The starting design was an 82-residue minibinder that sat with its second strand paired against a strand of its target, a DUF2116 family Zn-ribbon domain-containing protein from Pedobacter.

Target sequence: MTSTSEQQQEKPTCNYCGKKLYGREGKKYCNVDCKNNYNSRIRSELRSKENEFLPDAFSKIRVNYRILNNYKDQFEKSNLIYVEKEDILKLGFNTQYCIKAYIDDKKILWKNCHDYSWSEYEGSIAIRYGMYYWM

Starting binder: SIQDVVDRLMDILDAMDDDDDKDDLIEELSRAVTREFGAEVEREDDGGLLFITIGIPLEDMFEFIEPFLERFLRRHPEFRRR

Predicted starting complex, target first:
């Protein structure tokens, strides 16, 4: 295993193109174009990392909330319902993505998405509708 | 399973008589999950635990918590239950 290219940066070089820099102390770029290209690349790299991570999480949370809303009419007489786990998973529900999670004093793990929370059992999911103090 | 880790964590907390010991464990856990995931854990007034986890699959976090609890119990065997 060899690592070679990183050791070639001992002299002052342009942050973008890598050519040797001549002129004033502290010069970082050959010219304005190199400066602009470097800044554009840095912004693009930062945006790319954010886009790998944040959109996926938000998408899953958004999908979960839409699925939970499908059950809203079932909460007319009770703020707690039970659904078959297989049924809600087929709709695309991702039980691992939520905004907050809360372990209550009865050791029940509640996962939360805005005004819904849910707890998982072997074959079913309990869904609560309503805001609680920890939400 | 996640529930197994939840049960183990709460059993350790139940074995502690002193709220200062409970607060110390949760503070240490919170620092560990913040360092690893950017998440937070707080102990609530009712004894429950609040996790702030946006953007983290919960399975990954609780897989990390399990060995954390085992290391904690090796340092503090007085809180181990069987």
């Amino acid at each position: 295993m060899t690592s070679t290219s990183e050791q070639q940066q001992e002299k002052p070089t342009c942050n973008y193109c890598g050519k040797k820099l001549y002129g004033r102390e502290g010069k970082k770029y050959c010219n304005v174009d190199c400066k602009n290209n470097y800044n554009s690349r840095i912004r693009s790299e930062l945006r790319s990392k954010e886009n790998e991570f944040l959109p996926d999480a938000f998408s899953k949370i958004r999908v979960n909330y839409r699925i939970l809303n499908n059950y809203k009419d079932q909460f007319e007489k009770s703020n707690l319902i039970y659904v078959e786990k297989e049924d809600i998973l087929k709709l695309g529900f991702n039980t691992q993505y939520c905004i907050k999670a809360y372990i209550d004093d009865k050791k029940i793990l509640w996962k939360n998405c805005h005004d819904y929370s849910w707890s998982e059992y072997e074959g079913s999911i309990a869904i609560r509708y309503g805001m609680y103090y920890w939400m | 399973s996640i529930q197994d880790v939840v049960d183990r964590l709460m059993d350790i907390l139940d074995a502690m008589d002193d709220d200062d010991d409970k607060d110390d464990l949760i503070e240490e856990l919170s620092r560990a999950v913040t360092r690893e995931f950017g998440a937070e854990v707080e102990r609530e007034d009712d004894g429950g635990l609040l996790f702030i986890t946006i953007g983290i699959p919960l399975e990954d976090m609780f897989e990390f918590i399990e060995p954390f609890l085992e290391r904690f119990l090796r340092r503090h065997p007085e809180f181990r239950r069987r």

All structures and binding effects described here came from computational prediction, and none from a laboratory measurement.

Binder Leu49 and Phe51 made backbone hydrogen bonds with target Ile103 and Ala101, while Leu50 between them lay against target Lys100, Tyr102 and Trp134. Nearby, binder Asp46 hydrogen-bonded to target Tyr102 and Tyr133. The binder's first helix leaned on target Ile103 and Lys107, and its third began beside target Gln96. Each variant was compared with its parent, the best design up to that point.

Leu50Val/Glu59Gln was expected to hurt binding. The shorter valine kept target Tyr102 but no longer reached Lys100 or Trp134, and binder Asp46 lost its bond to target Tyr133. Binder Gln59 retained the backbone bond to target Gln96 but stopped resting against it. Either replacement could have contributed.

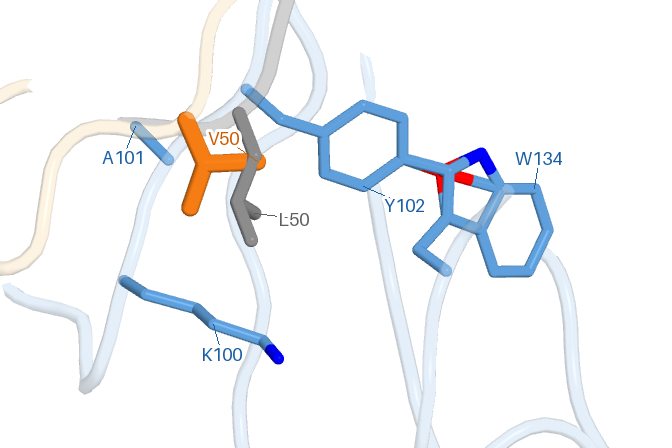
Leu50Val is shown with the old side chain in gray, the new in orange, and target Lys100, Ala101, Tyr102 and Trp134 in blue. Here and below, any dashes link polar atoms that lie close in one sampled model; the text counts only contacts that most of the models share.

Leu50Met, on its own, was also expected to hurt. Methionine touched the same target residues as leucine, but binder Asp46 again lost target Tyr133, and binder Ile54 lost target Ile99. Leucine's branched shape may have supported the neighboring contacts better than a flexible chain could.

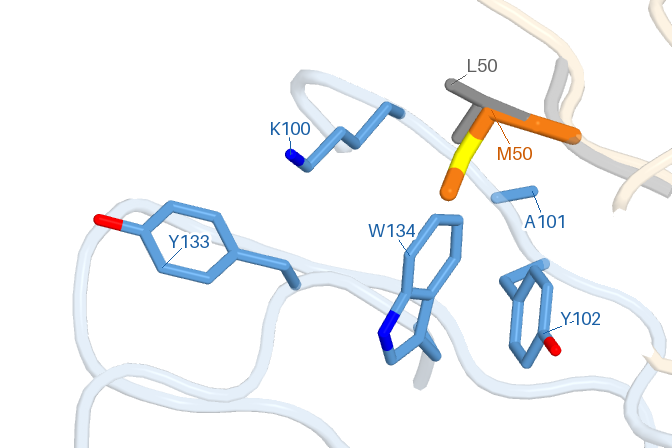
Leu50Met is shown among target Lys100, Ala101, Tyr102, Tyr133 and Trp134.

Leu49Tyr/Ile54Phe was expected to make little difference, and the parent stayed. Binder Tyr49 kept the backbone bond to target Ile103 but lost the packing there. Position 54 traded its packing against target Phe58 and Ile99 for a backbone bond to Ile99, while binder Thr53 gained bonds to the target backbone. The gains and losses may have canceled.

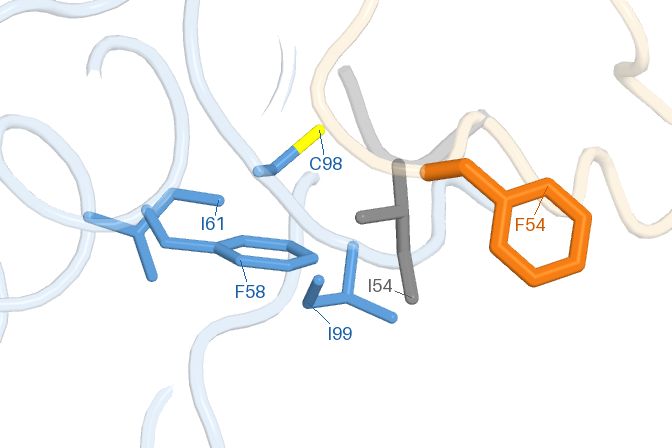
Ile54Phe appears with target Phe58, Ile61, Cys98 and Ile99.

Met10Trp/Leu58Met, in the first and third helices, was expected to hurt. Tryptophan still met target Ile103 and Lys107, and the new methionine added packing against target Gln96 and Ala101. However, the salt bridge from binder Asp11 to target Lys107 disappeared, a possible cost that could not be assigned to either replacement alone.

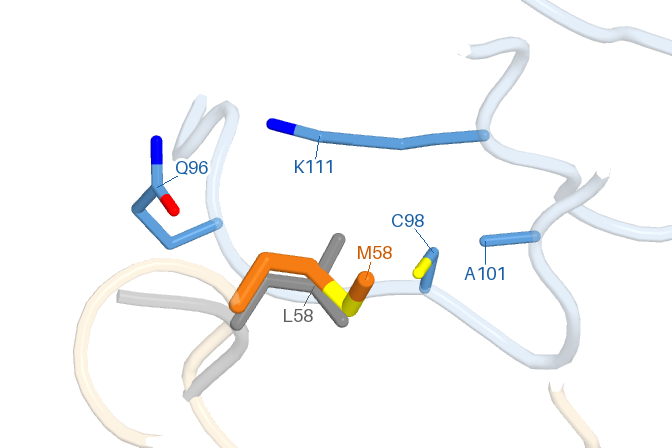
Leu58Met is drawn with target Gln96, Cys98, Ala101 and Lys111.

Gln3Arg/Phe51Arg was expected to hurt badly. In the parent, Gln3 bonded to the backbone of target Lys107, and Phe51 covered target Ala101 and Ile103. The variant could not be placed reliably on the target. Putting a charge against that nonpolar patch was a plausible cause, though the two replacements were not separated.

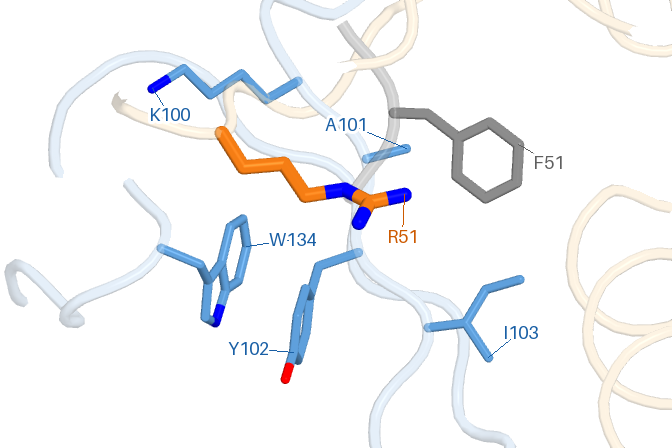
Phe51Arg, with the variant overlaid on the parent's pose, is shown near target Lys100, Ala101, Tyr102, Ile103 and Trp134.

Asp46Asn, in the loop before the second strand, was expected to hurt greatly. The hydrogen bonds to target Tyr102 and Tyr133 gave way to a contact with Trp134. Asparagine is almost the size of aspartate, which suggested that the charged carboxylate, a strong acceptor for tyrosine hydroxyls, was what mattered.

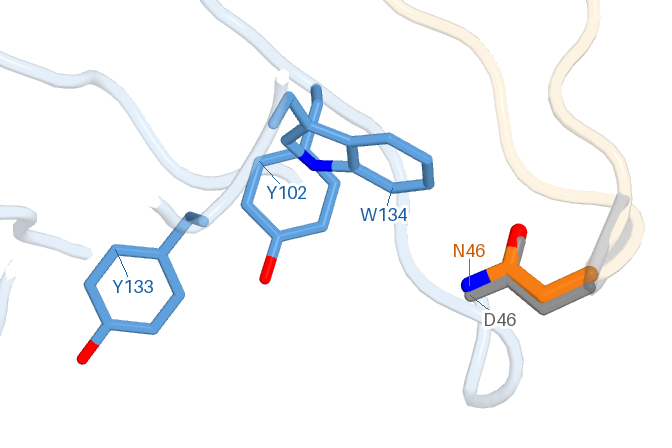
Asp46Asn is shown beside target Tyr102, Tyr133 and Trp134.

Leu49Val was expected to help, and this variant became the parent. Like leucine, valine lay against target Ile103 and bonded to its backbone, while binder Glu44 gained a contact with target Tyr133. Valine branches close to the backbone and favors strands, so it may have steadied the pairing.

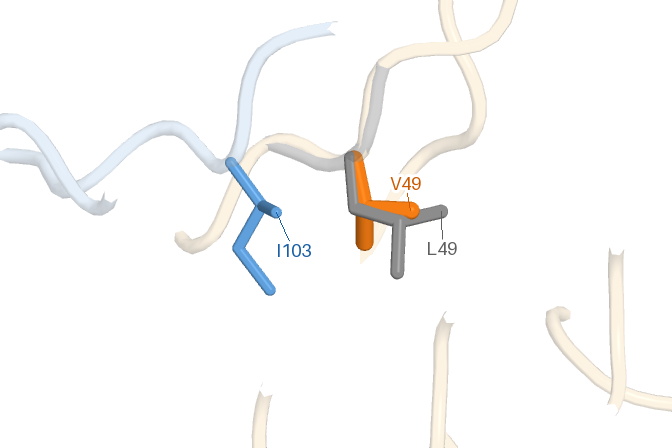
Leu49Val is shown next to target Ile103.

Gln3Asp/Leu50His was expected to hurt severely. Binder Asp3 lost the bond to target Lys107 and found no lasting partner. The more polar histidine kept target Tyr102 and Trp134 but lost Lys100, and binder Glu44 and Asp46 both parted from target Tyr133. With two regions disturbed, the blame could not be divided.

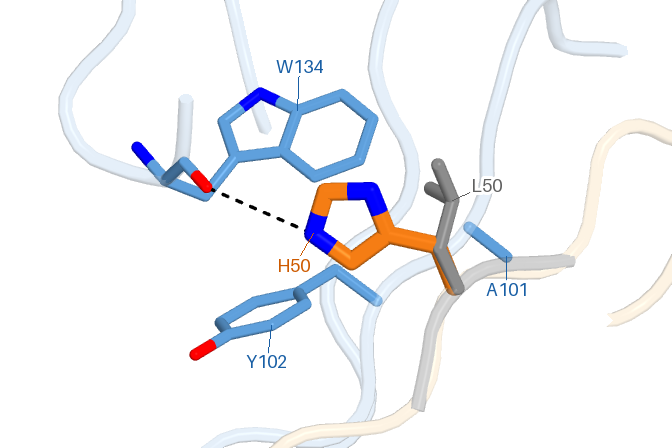
Leu50His, with the parent overlaid on the new pose, appears with target Ala101, Tyr102 and Trp134.

Ser30Asn/Glu44Met was expected to help, and both replacements were carried forward. Position 30, in the second helix, had no stable target contact before or after. Methionine, in the first strand, met target Tyr102 and Tyr133 as glutamate had, but its nonpolar chain probably suited those rings better. Binder Asp14 also gained a salt bridge to target Lys107. Neither replacement was tested alone.

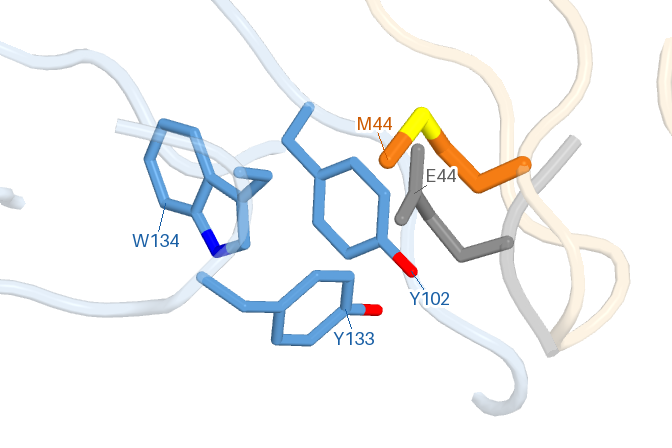
Glu44Met is drawn with target Tyr102, Tyr133 and Trp134.

Gly48Ala, at the start of the second strand, was expected to hurt a great deal. Glycine had only grazed target Tyr102 and Ile103. Alanine met target Tyr133, while binder Met44, Asp46 and Leu50 all lost target Tyr102. One extra methyl group apparently disrupted the fit around that ring.

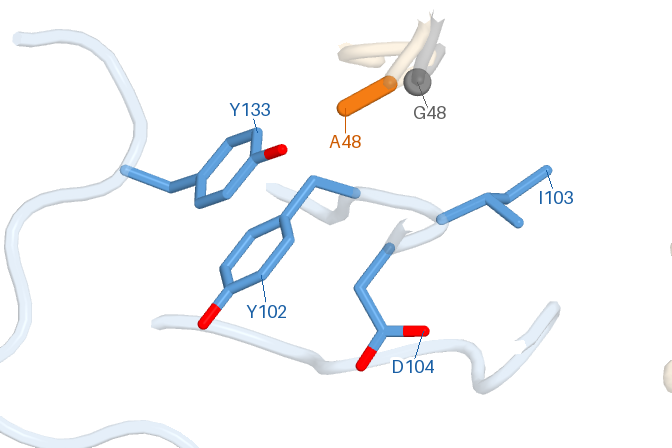
Gly48Ala is shown with target Tyr102, Ile103, Asp104 and Tyr133.

With Glu36Asp, binding was expected to stay about the same, and the replacement was not kept. This second-helix position retained its charge and made no lasting target contact in either form.

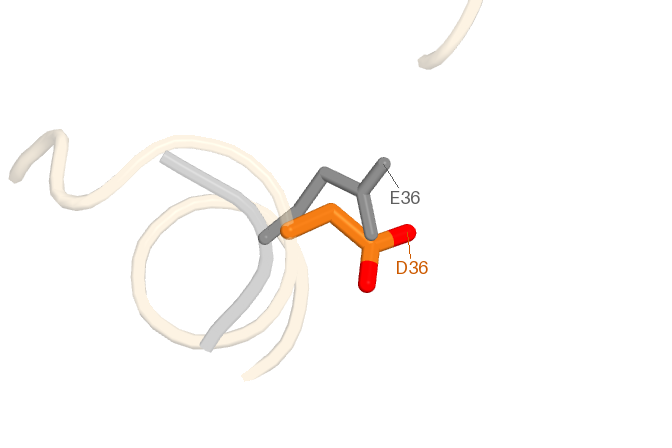
Glu36Asp is shown with no target residue close enough to draw.

Phe51Trp was expected to hurt sharply. Tryptophan preserved the backbone bond to target Ala101 and the packing against Ala101 and Ile103, although binder Asp14 lost its salt bridge to target Lys107. The contacts did not readily explain so large a drop; the bigger ring may have fitted poorly.

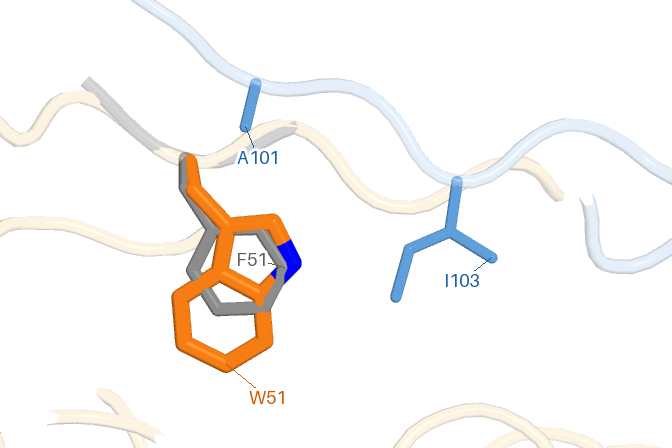
Phe51Trp appears beside target Ala101 and Ile103.

Ile2Asp/Gly55Trp was expected to be roughly neutral, leaving the parent in place. Where isoleucine had only brushed the target, aspartate made a hydrogen bond to target Gln96 and a salt bridge to Lys111. Tryptophan lost glycine's backbone bond to target Cys98 and made no stable contact in return, perhaps offsetting that gain.

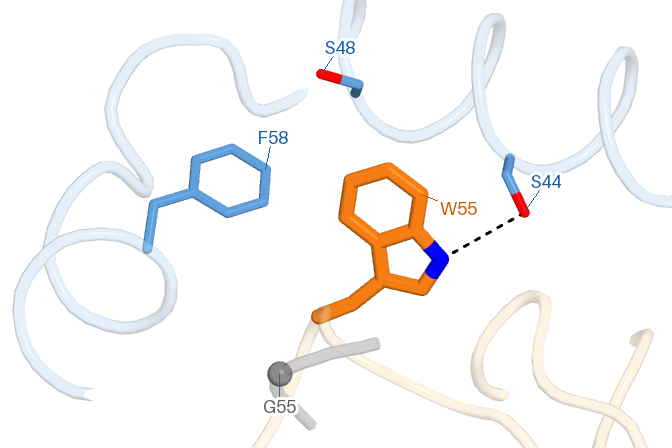
Gly55Trp, with the parent overlaid on the new pose, is shown with target Ser44, Ser48 and Phe58.

Glu36Arg/Phe51Arg was expected to hurt badly, and no dependable binding arrangement emerged. Binder Glu36 had made no stable target contact, whereas Phe51 had covered target Ala101 and Ile103. Both variants carrying Phe51Arg behaved this way, making it the likelier cause.

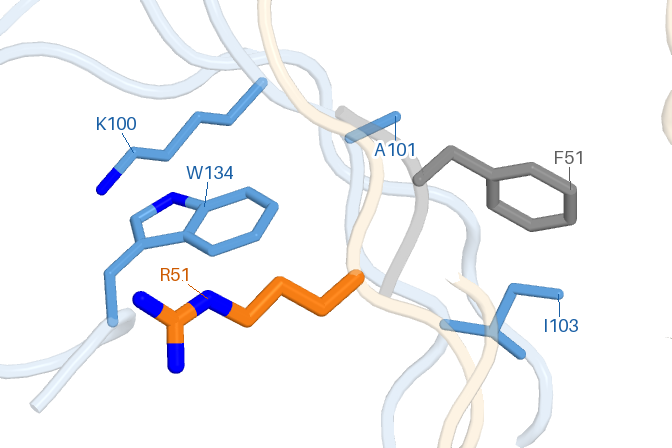
Phe51Arg is drawn with target Lys100, Ala101, Ile103 and Trp134.

Leu50Trp/Thr53Arg was expected to hurt. Tryptophan kept leucine's partners and added target Ala101, but binder Met44 lost both target tyrosines and Asp46 lost target Tyr133. Arginine kept the backbone pairing with target Ile99 but lacked threonine's additional bonds to the backbone of Cys98 and Ile99. New contacts from binder Ile54 and Pro57 apparently did not compensate.

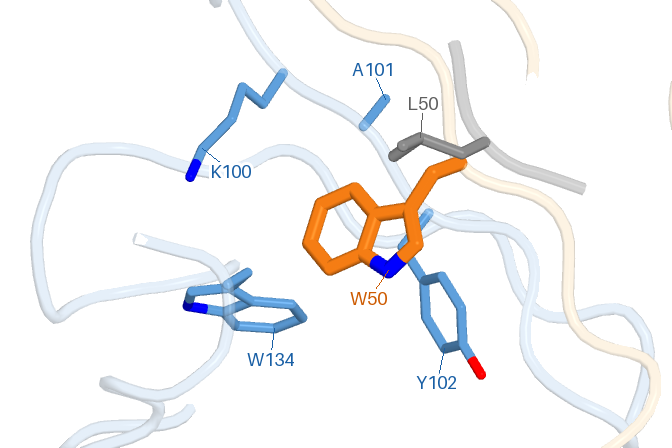
Leu50Trp is shown among target Lys100, Ala101, Tyr102 and Trp134.

Ile54Ala, in the loop after the second strand, was expected to help and was kept. Isoleucine had touched target Phe58 and bonded to the backbone of target Ile99, whereas alanine only skimmed target Leu54. Binder Thr53, however, gained packing against target Cys98. The smaller side chain may have let the loop settle, though the earlier neutral variant carrying phenylalanine here suggested that size was not the whole story.

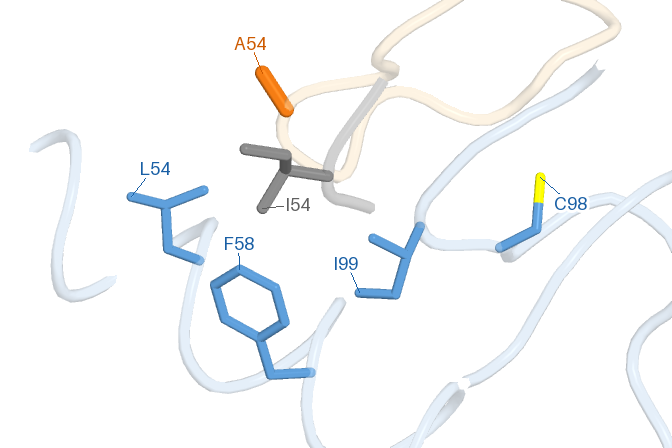
Ile54Ala appears with target Leu54, Phe58, Cys98 and Ile99.

The best design overall carried Ser30Asn/Glu44Met/Leu49Val/Ile54Ala. Together these replacements were expected to help greatly relative to the start, and the interface was predicted with confidence.

Final binder: SIQDVVDRLMDILDAMDDDDDKDDLIEELNRAVTREFGAEVERMDDGGVLFITAGIPLEDMFEFIEPFLERFLRRHPEFRRR

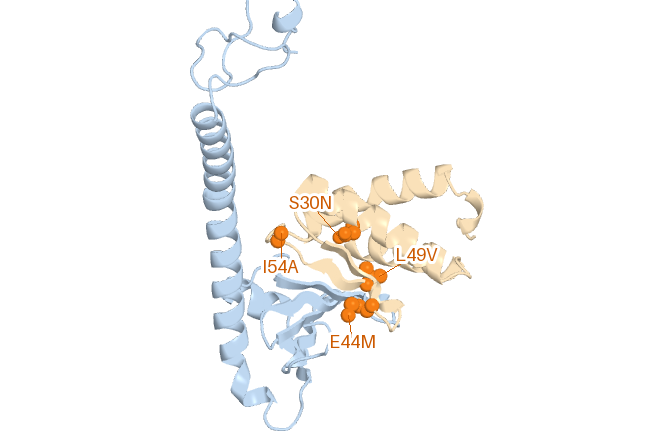
The final complex is shown with the target in pale blue, the binder in pale orange, and side chains that differ from the start as orange spheres.

Against this target, the predictions favored a binder strand paired with target Ala101 and Ile103, carrying valine at 49, leucine at 50 and phenylalanine at 51. Beside target Tyr102, Tyr133 and Trp134, they favored a charged aspartate at 46 and a glycine at 48, with nonpolar methionine at 44 supported only as part of a pair. In the following loop they preferred a small alanine at 54, next to a Thr53 that bonded to the target backbone. The flanks were held by binder Gln3, Val6, Met10 and Asp11 around target Ile103 and Lys107, and by the backbone of binder Leu58 and Glu59 at target Gln96.

The predictions most clearly disfavored asparagine at 46, alanine at 48, and tryptophan or, probably, arginine at 51. Every variant that replaced Leu50 also fared worse and lost the bond from binder Asp46 to target Tyr133. Across this central patch, preserving the fit of neighboring residues appeared to matter more than adding bulk.